Tuning a Minibinder Against a HIT Family Protein

The starting design is a 70-residue minibinder that lays its first two helices against the target, a HIT family protein. All structures and binding effects described here come from computation, and none is an experimental result.

Target sequence: MASIFTKIVQGEIPCHKIAENDNYFAFLDINPLTEGHTLVIPKKEVDYMFDLDDELLAGLHVFAKKVARALQKAVPCVRVGSCVMGLEVPHAHLHLIPFQMMSDMSFTNPKLNLTQDQLAEIAAKVRNHLDQ

Starting design: QQDFSKKGSLDSFRWVYKHLLERDNNEKNAKLSEESEKIIIEYFGFYGFSEKDVKKLIKKETIRRRKLKQ

A model of the two together, with the target as the first chain:
């Protein structure tokens, strides 16, 4: 059965898409640690990030760099942090988390209470910076 | 553990519910298919919501939407 992230790529589950190409997909986390918290995934279903073949792994990070640069322009942050975190979905995903303080990067922090309209507005701002 | 008392979390749930209901083509009955229920349970499980809480909210949302159609 396809993972929930594959279902997002296929449009079966709604998302706030940031960017996409033939191999990769980026969308906002709807339960974010910070404004602009984004998930970047390969379209190929591999459970663990570090079981990806080297070419796919490297390409994911080049794609993520483009997204991270757009995030930095679109939302308040000092840096965009990145991490591989999660055991629940058997689909490799890279977190991109705009942060202002190191403590913003803790997954034990309360999540932001954003509506879908607020998330859509953020996604539009990020997309507006993708070609720069 | 997350709960649905926060406005943003409820808004997110209702947004996903609406989309799945539309794909199920069952807006008239306002009830998710068995497959869509599994999807929304799994999706909100990823975000730390318990299966029990998601199932409870599914039932509430079906009722809420049926009342809105009246």
């Amino acid at each position: 059965m396809a993972s929930i992230f594959t279902k997002i790529v296929q449009g079966e589950i709604p998302c706030h898409k940031i960017a996409e190409n033939d191999n990769y997909f980026a969308f906002l986390d709807i339960n974010p640690l910070t404004e602009g918290h984004t998930l970047v995934i390969p379209k190929k279903e591999v459970d663990y990030m570090f079981d990806l073949d080297d070419e796919l792994l490297a390409g994911l990070h080049v794609f993520a760099k483009k997204v991270a640069r757009a995030l930095q322009k679109a939302v308040p942050c000092v840096r965009v942090g990145s991490c591989v975190m999660g055991l629940e979905v058997p689909h490799a995903h890279l977190h991109l988390i705009p942060f202002q303080m190191m403590s913003d990067m803790s997954f034990t922090n309360p999540k932001l209470n954003l509506t879908q309209d607020q998330l859509a507005e953020i996604a539009a701002k990020v997309r507006n910076h993708l070609d720069q | 553990q997350q709960d649905f008392s926060k406005k943003g979390s409820l808004d997110s749930f209702r947004w996903v519910y609406k989309h799945l209901l539309e794909r199920d083509n069952n807006e008239k009955n306002a009830k998710l298919s068995e497959e869509s229920e599994k999807i929304i349970i799994e999706y909100f499980g990823f975000y730390g919501f318990s299966e029990k809480d998601v199932k409870k909210l599914i039932k509430k949302e079906t009722i809420r939407r049926r009342k809105l159609k009246q």

On binder helix 1, Trp15, Val16 and His19 gather around the target's Pro14, while Asp11 and Ser12 hydrogen-bond to its Gln116. On helix 2, Ile39, Tyr43 and Phe46 cover a hydrophobic patch that includes target Ile4, Phe5, Ile8 and Ile13, and Tyr47 rests on the target loop from Asp29 to Asn31. Each variant mutates the baseline, the best binder design so far, and is compared with it.

Problem: What does Leu57Gln do in helix 3?

Solution: It is predicted to be tolerated, and the baseline stays. Neither side chain keeps in contact with the target, which probably explains why trading a hydrophobic group for an amide matters little.

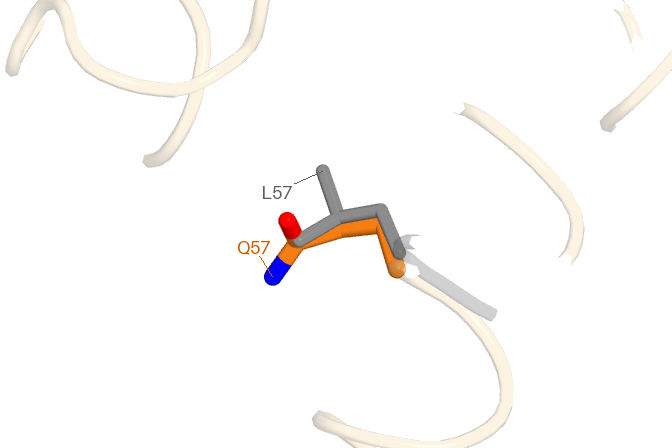
Leu57Gln, with the old side chain in gray and the new in orange; target residues, blue in close-ups, are too distant to appear here. In every panel, a dashed line is a polar contact in that particular model; a bond that most other predictions lack is treated as absent in the text.

Problem: How does Arg23Lys + Ile39Leu + Phe44Leu fare?

Solution: Predicted binding is weaker, so the variant is dropped. Lys23 still touches target Glu12 but lacks arginine's hydrogen bond to the target's Gly11 backbone. Leu39, branched differently from isoleucine, keeps target Lys7 and loses Ile13. Position 44 has no lasting contact in either form. Either loss could matter, but the effects cannot be separated.

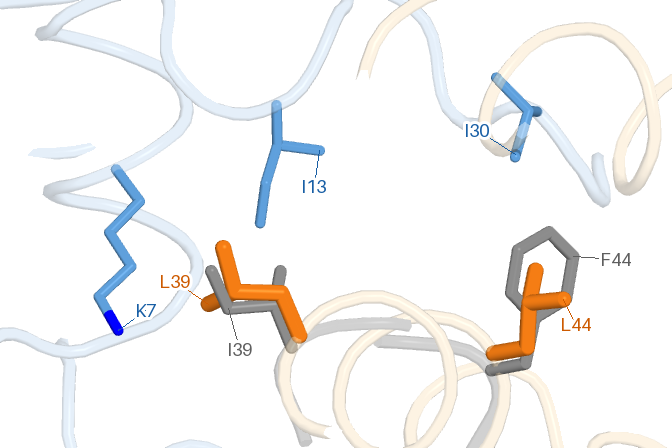
Ile39Leu and Phe44Leu with target Lys7, Ile13 and Ile30.

Problem: What follows from Val16Phe + Leu20Met + Tyr43Trp?

Solution: The set is predicted to diminish binding sharply and is discarded. Phe16 adds contact with target Ile13, Trp43 adds target Phe5, and Met20 only grazes the surface. Meanwhile, binder His19 loses its hold on target Gly11 and Ile13, although Arg23 gains a bond to the target's Glu12 backbone. The bulkier rings may disturb a close fit even as they touch more of the target.

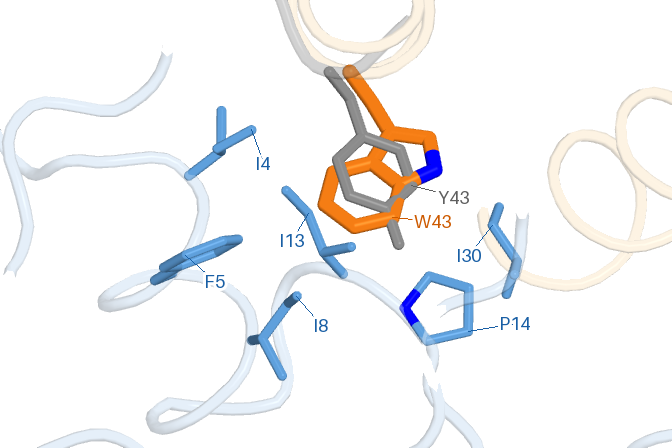
Tyr43Trp among target Ile4, Phe5, Ile8, Ile13, Pro14 and Ile30.

Problem: What happens with Tyr43His alone?

Solution: Predicted binding is far weaker, and tyrosine stays. Tyr43 spans target Ile4, Ile8, Ile13 and Ile30, whereas histidine reaches only Ile13. The smaller, more polar ring probably leaves this hydrophobic cluster poorly covered. As the only mutation, it identifies position 43 as a key part of the modelled interface.

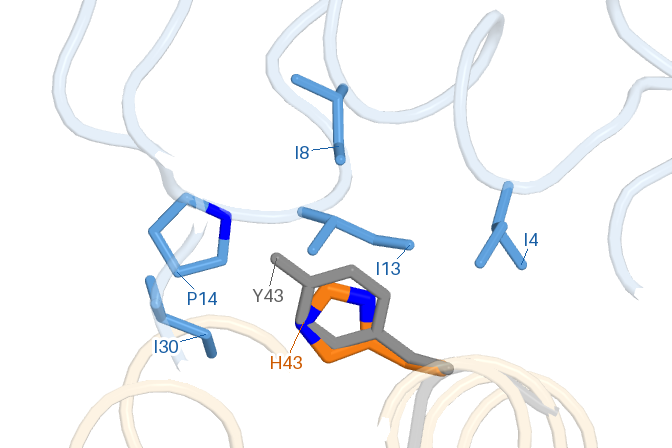
Tyr43His with target Ile4, Ile8, Ile13, Pro14 and Ile30.

Problem: What is the effect of Asp11Asn + Ser12Pro + Asn25Gly?

Solution: Predicted binding is about the same, leaving the baseline in place. Asn11 keeps the hydrogen bond to the target's Gln116 backbone and adds one to its side chain, perhaps replacing the bond from Ser12. Pro12 instead meets target Ile30, and loop position 25 stays off the interface. Binder His19 loses its bond to target Gly11, suggesting that this bond is not indispensable.

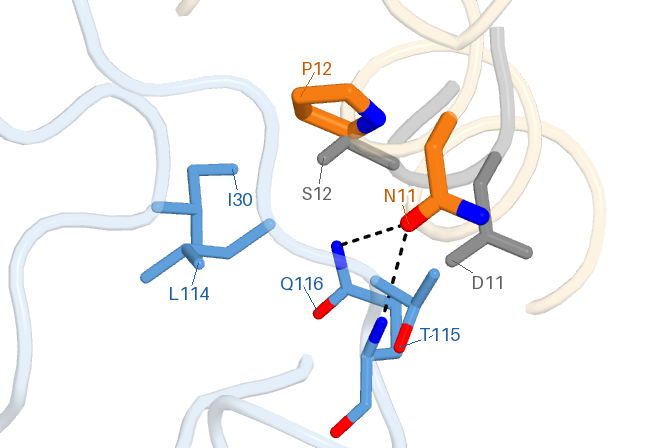
Asp11Asn and Ser12Pro near target Ile30, Leu114, Thr115 and Gln116.

Problem: How does the design respond to Leu20Lys in helix 1?

Solution: The mutation is predicted to be neutral and is not kept. Leucine only brushes target Glu12, while lysine forms a salt bridge with it and a hydrogen bond to its backbone. The cost of pulling charged groups away from water may cancel what these interactions offer.

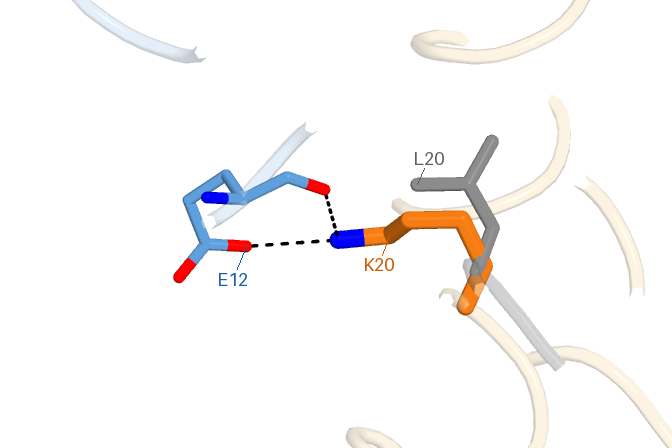
Leu20Lys beside target Glu12.

Problem: What comes of Arg23Lys + Phe46Tyr + Tyr47His?

Solution: The combination is predicted to boost binding and becomes the baseline. Lys23 stays against target Glu12 without arginine's bond to Gly11. Tyr46 keeps an aromatic ring on target Ile4, Phe5 and Val89 but leaves Leu39. His47 holds target Ile30 and Asn31 but leaves Asp29. These losses do not explain the gain, and no single mutation can take the credit.

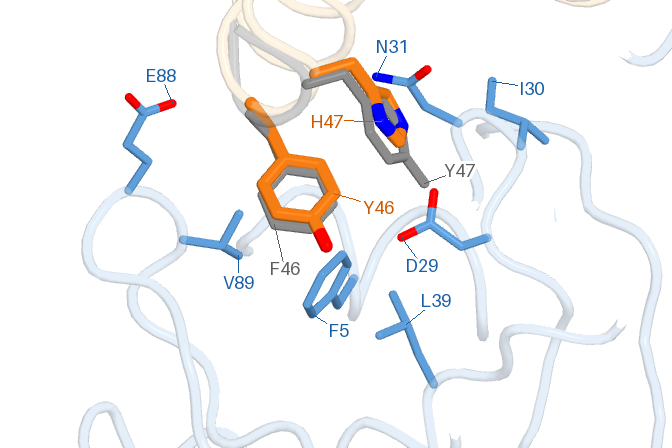
Phe46Tyr and Tyr47His with target Phe5, Asp29, Ile30, Asn31, Leu39 and Val89.

Problem: Where does Lys6Arg + Glu42Ala + Tyr43Gln lead?

Solution: It is predicted to be severely damaging and is set aside. Gln43 retains only Ile4 of the target's isoleucine cluster, and Ala42 hardly reaches that residue. New polar contacts, including a bond from Arg6 to the target's Lys111 backbone, apparently cannot compensate. Given the Tyr43His result, lost hydrophobic coverage is a likely contributor.

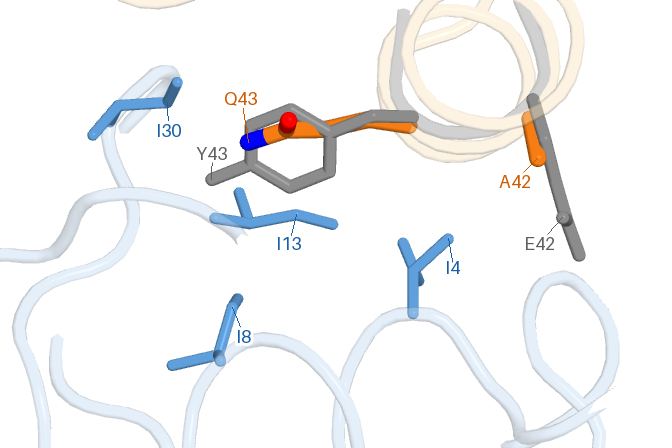
Tyr43Gln and Glu42Ala facing target Ile4, Ile8, Ile13 and Ile30.

Problem: How does Gly8Val + Glu42Met + His47Asn compare?

Solution: Predicted binding is much weaker, so the baseline stands. Val8 loses glycine's faint contact with target Asn113 and Leu114, while Met42 still lies on target Ile4. Asn47 lets go of target Ile30 and only skims Asn31. Binder Tyr43 and Tyr46 also lose target Ile8 and Phe5, respectively, suggesting that helix 2 sits less snugly.

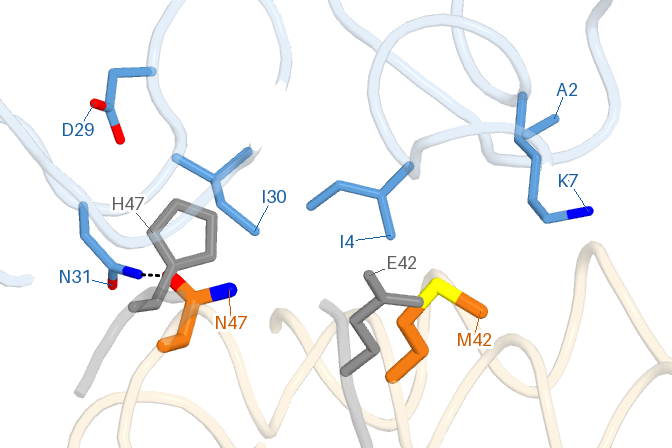
Glu42Met and His47Asn with target Ile4, Lys7, Asp29, Ile30 and Asn31.

Problem: What does His47Leu do by itself?

Solution: It is predicted to be advantageous and joins the baseline. Histidine lies against target Ile30 and Asn31. Leucine keeps the Ile30 contact, while its backbone hydrogen-bonds to Asn31. A nonpolar side chain plausibly suits the isoleucine better, with the main chain serving the polar neighbor. Binder Glu35 also no longer sits near the like-charged target Glu12.

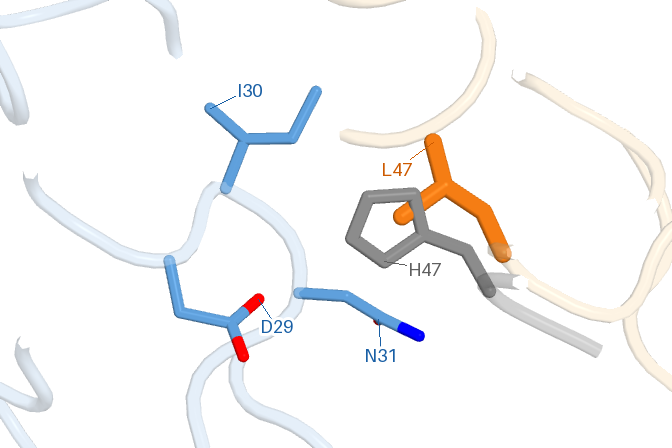
His47Leu beside target Asp29, Ile30 and Asn31.

Problem: How does Asp11Tyr in helix 1 affect the design?

Solution: It is predicted to diminish binding and is not adopted. Aspartate rests on target Thr115 and bonds to the Gln116 backbone, whereas tyrosine finds no stable partner. The current baseline's hydrogen bond from binder Gln2 to target Asn31 also disappears, as does its salt bridge from binder Glu42 to target Lys7. A large ring seems unable to replace the compact hydrogen-bond acceptor.

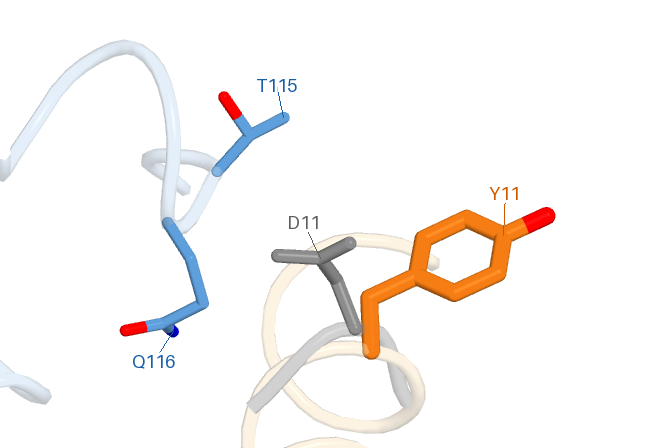
Asp11Tyr near target Thr115 and Gln116.

Problem: What about Asp11Gly?

Solution: Predicted binding is weaker here too, and aspartate remains. Glycine loses target Thr115 and Gln116, and the same interactions of binder Gln2 and Glu42 vanish. Since removing the side chain resembles enlarging it, the missing polar contact is a likelier cause than crowding alone.

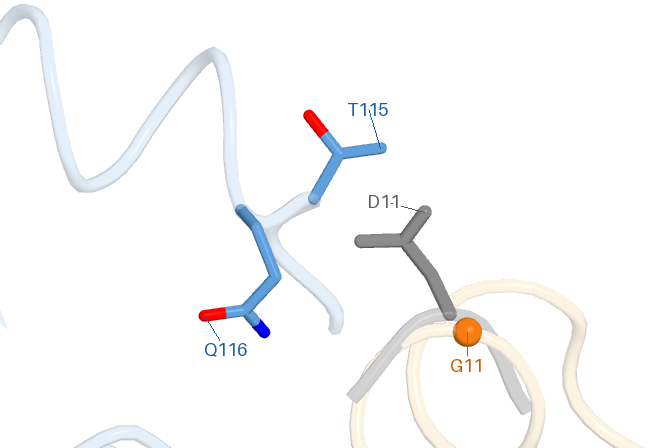
Asp11Gly near target Thr115 and Gln116.

Problem: What does the charge reversal Lys7Glu bring to binder helix 1?

Solution: Predicted binding is essentially unchanged, and the baseline is retained. The lysine has no persistent contact, whereas glutamate touches target Thr115, and the binder's Ser9 backbone gains a bond to target Asn113. These additions may be too peripheral to matter.

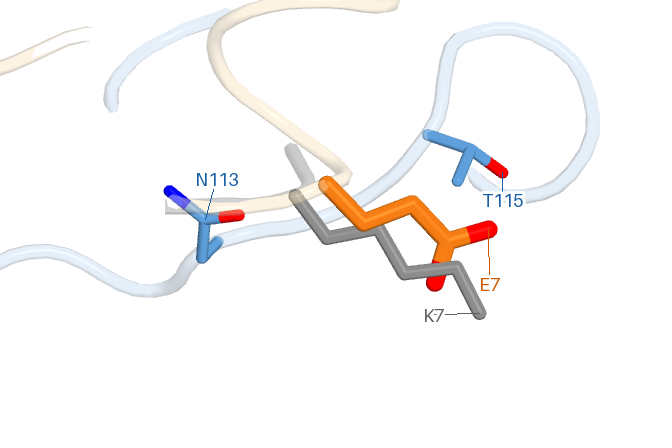
Binder Lys7Glu with target Asn113 and Thr115.

Problem: What results from His19Met + Leu20Tyr + Leu47Phe?

Solution: The variant is predicted to be highly damaging and is rejected. It replaces His19, which engages target Gly11, Ile13 and Pro14, along with Leu20 near target Glu12 and Leu47 on target Ile30. The mutated binder cannot be placed reliably on the target, so there are no trustworthy new contacts to explain the drop.

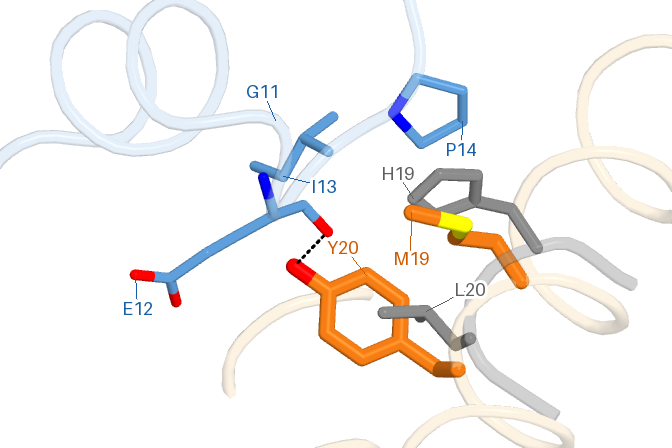
His19Met and Leu20Tyr with target Gly11, Glu12, Ile13 and Pro14.

Problem: How does Ser9Ala play out in helix 1?

Solution: It is predicted to be tolerated, without displacing the baseline. Both residues make only glancing contact with target Asn113, so the serine hydroxyl appears to contribute little.

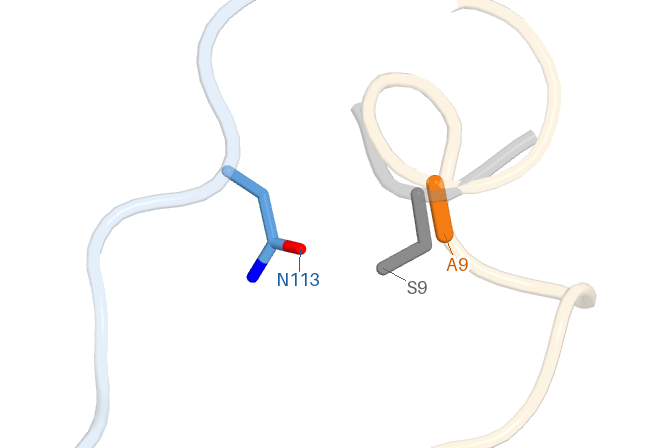
Ser9Ala beside target Asn113.

Problem: What happens when helix 1 carries Glu22Lys?

Solution: Predicted binding holds level, and the mutation is not carried forward. Neither residue engages the target consistently, which fits the apparent indifference to charge here.

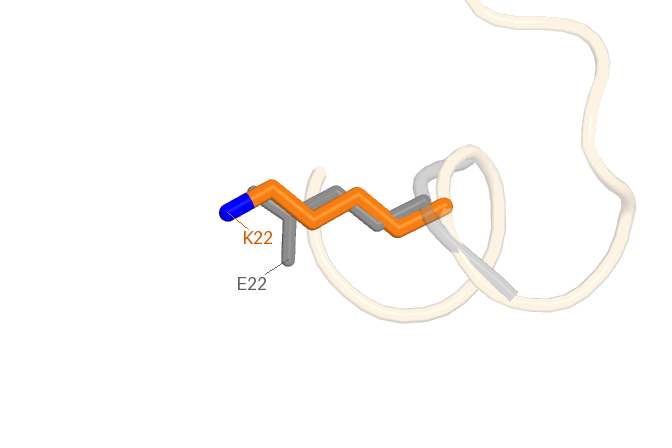
Glu22Lys, with no target residue near enough to be drawn.

Problem: How does Asp11Glu + Glu42Ala + Tyr43Thr perform?

Solution: It is predicted to diminish binding greatly and is dropped. Glu11 preserves aspartate's contacts and engages target Gln116 more fully. However, Ala42 gives up the salt bridge to target Lys7 and most of its contact with Ile4, while the short Thr43 scarcely reaches target Ile4 and Ile13. The losses on helix 2 probably outweigh anything gained on helix 1.

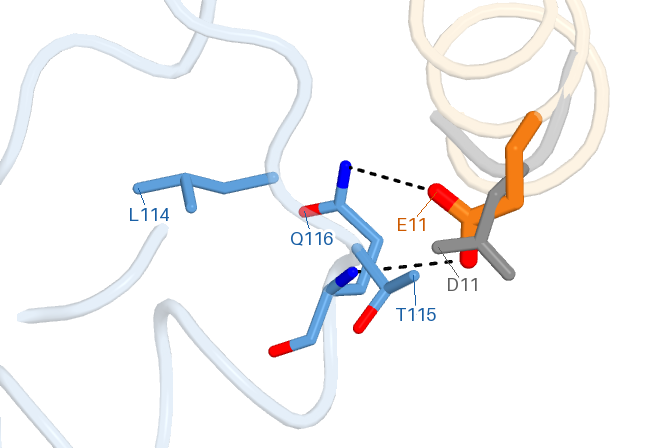
Asp11Glu with target Leu114, Thr115 and Gln116.

Problem: What is the outcome of Ser9Val + His19Thr + Ile39Leu?

Solution: Predicted binding is far weaker, and the baseline holds. Val9 remains marginal to the interface. Thr19 keeps target Pro14 but loses Gly11 and Ile13, Leu39 also loses target Ile13, and binder Glu42 loses its salt bridge. Withdrawing both helices from Ile13 is a plausible cause, though none of these mutations is tested alone.

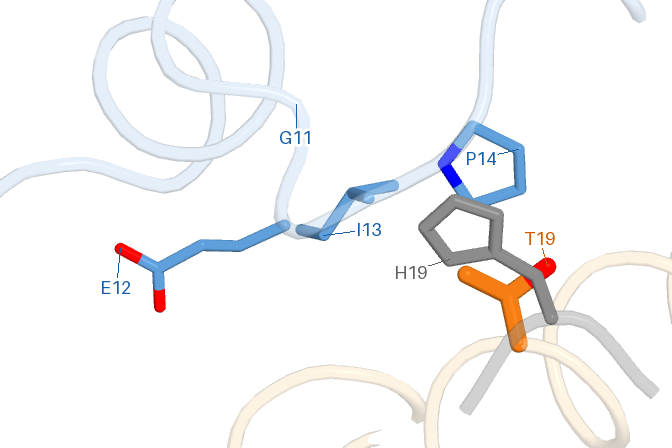
His19Thr with target Gly11, Glu12, Ile13 and Pro14.

The best design overall differs from the start by Arg23Lys + Phe46Tyr + Tyr47Leu, with position 47 passing through histidine on the way. Its predicted binding is far stronger than the starting design's, and its interface is modelled with confidence.

Final design: QQDFSKKGSLDSFRWVYKHLLEKDNNEKNAKLSEESEKIIIEYFGYLGFSEKDVKKLIKKETIRRRKLKQ

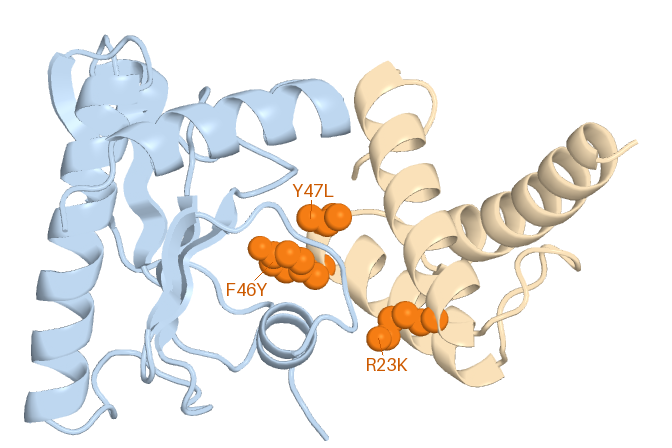
The final complex, with the target in pale blue, the binder in pale orange and the side chains that differ from the start as orange spheres.

For this target, the predictions favor broad hydrophobic coverage bordered by polar contacts. Binder position 43 is best served by tyrosine across the target's isoleucines: histidine alone is strongly disfavored, as are combinations containing glutamine, threonine or tryptophan. Beside it, the favored design has an aromatic ring at 46 over target Ile4, Phe5 and Val89, and leucine in preference to histidine at 47 against target Ile30. Binder position 11 appears to need a hydrogen-bond acceptor such as aspartate or asparagine for target Gln116, and tyrosine and glycine are best avoided there.

The predictions also favor keeping binder His19 and Ile39 on target Ile13, and binder Glu42 by target Ile4 and Lys7, though that evidence comes from combined mutations. Binder Trp15 lies between target Pro14 and Gln116 but is never varied. Extra polar contacts at the rim bring little predicted benefit, so the main thing to avoid is trading hydrophobic fit for them.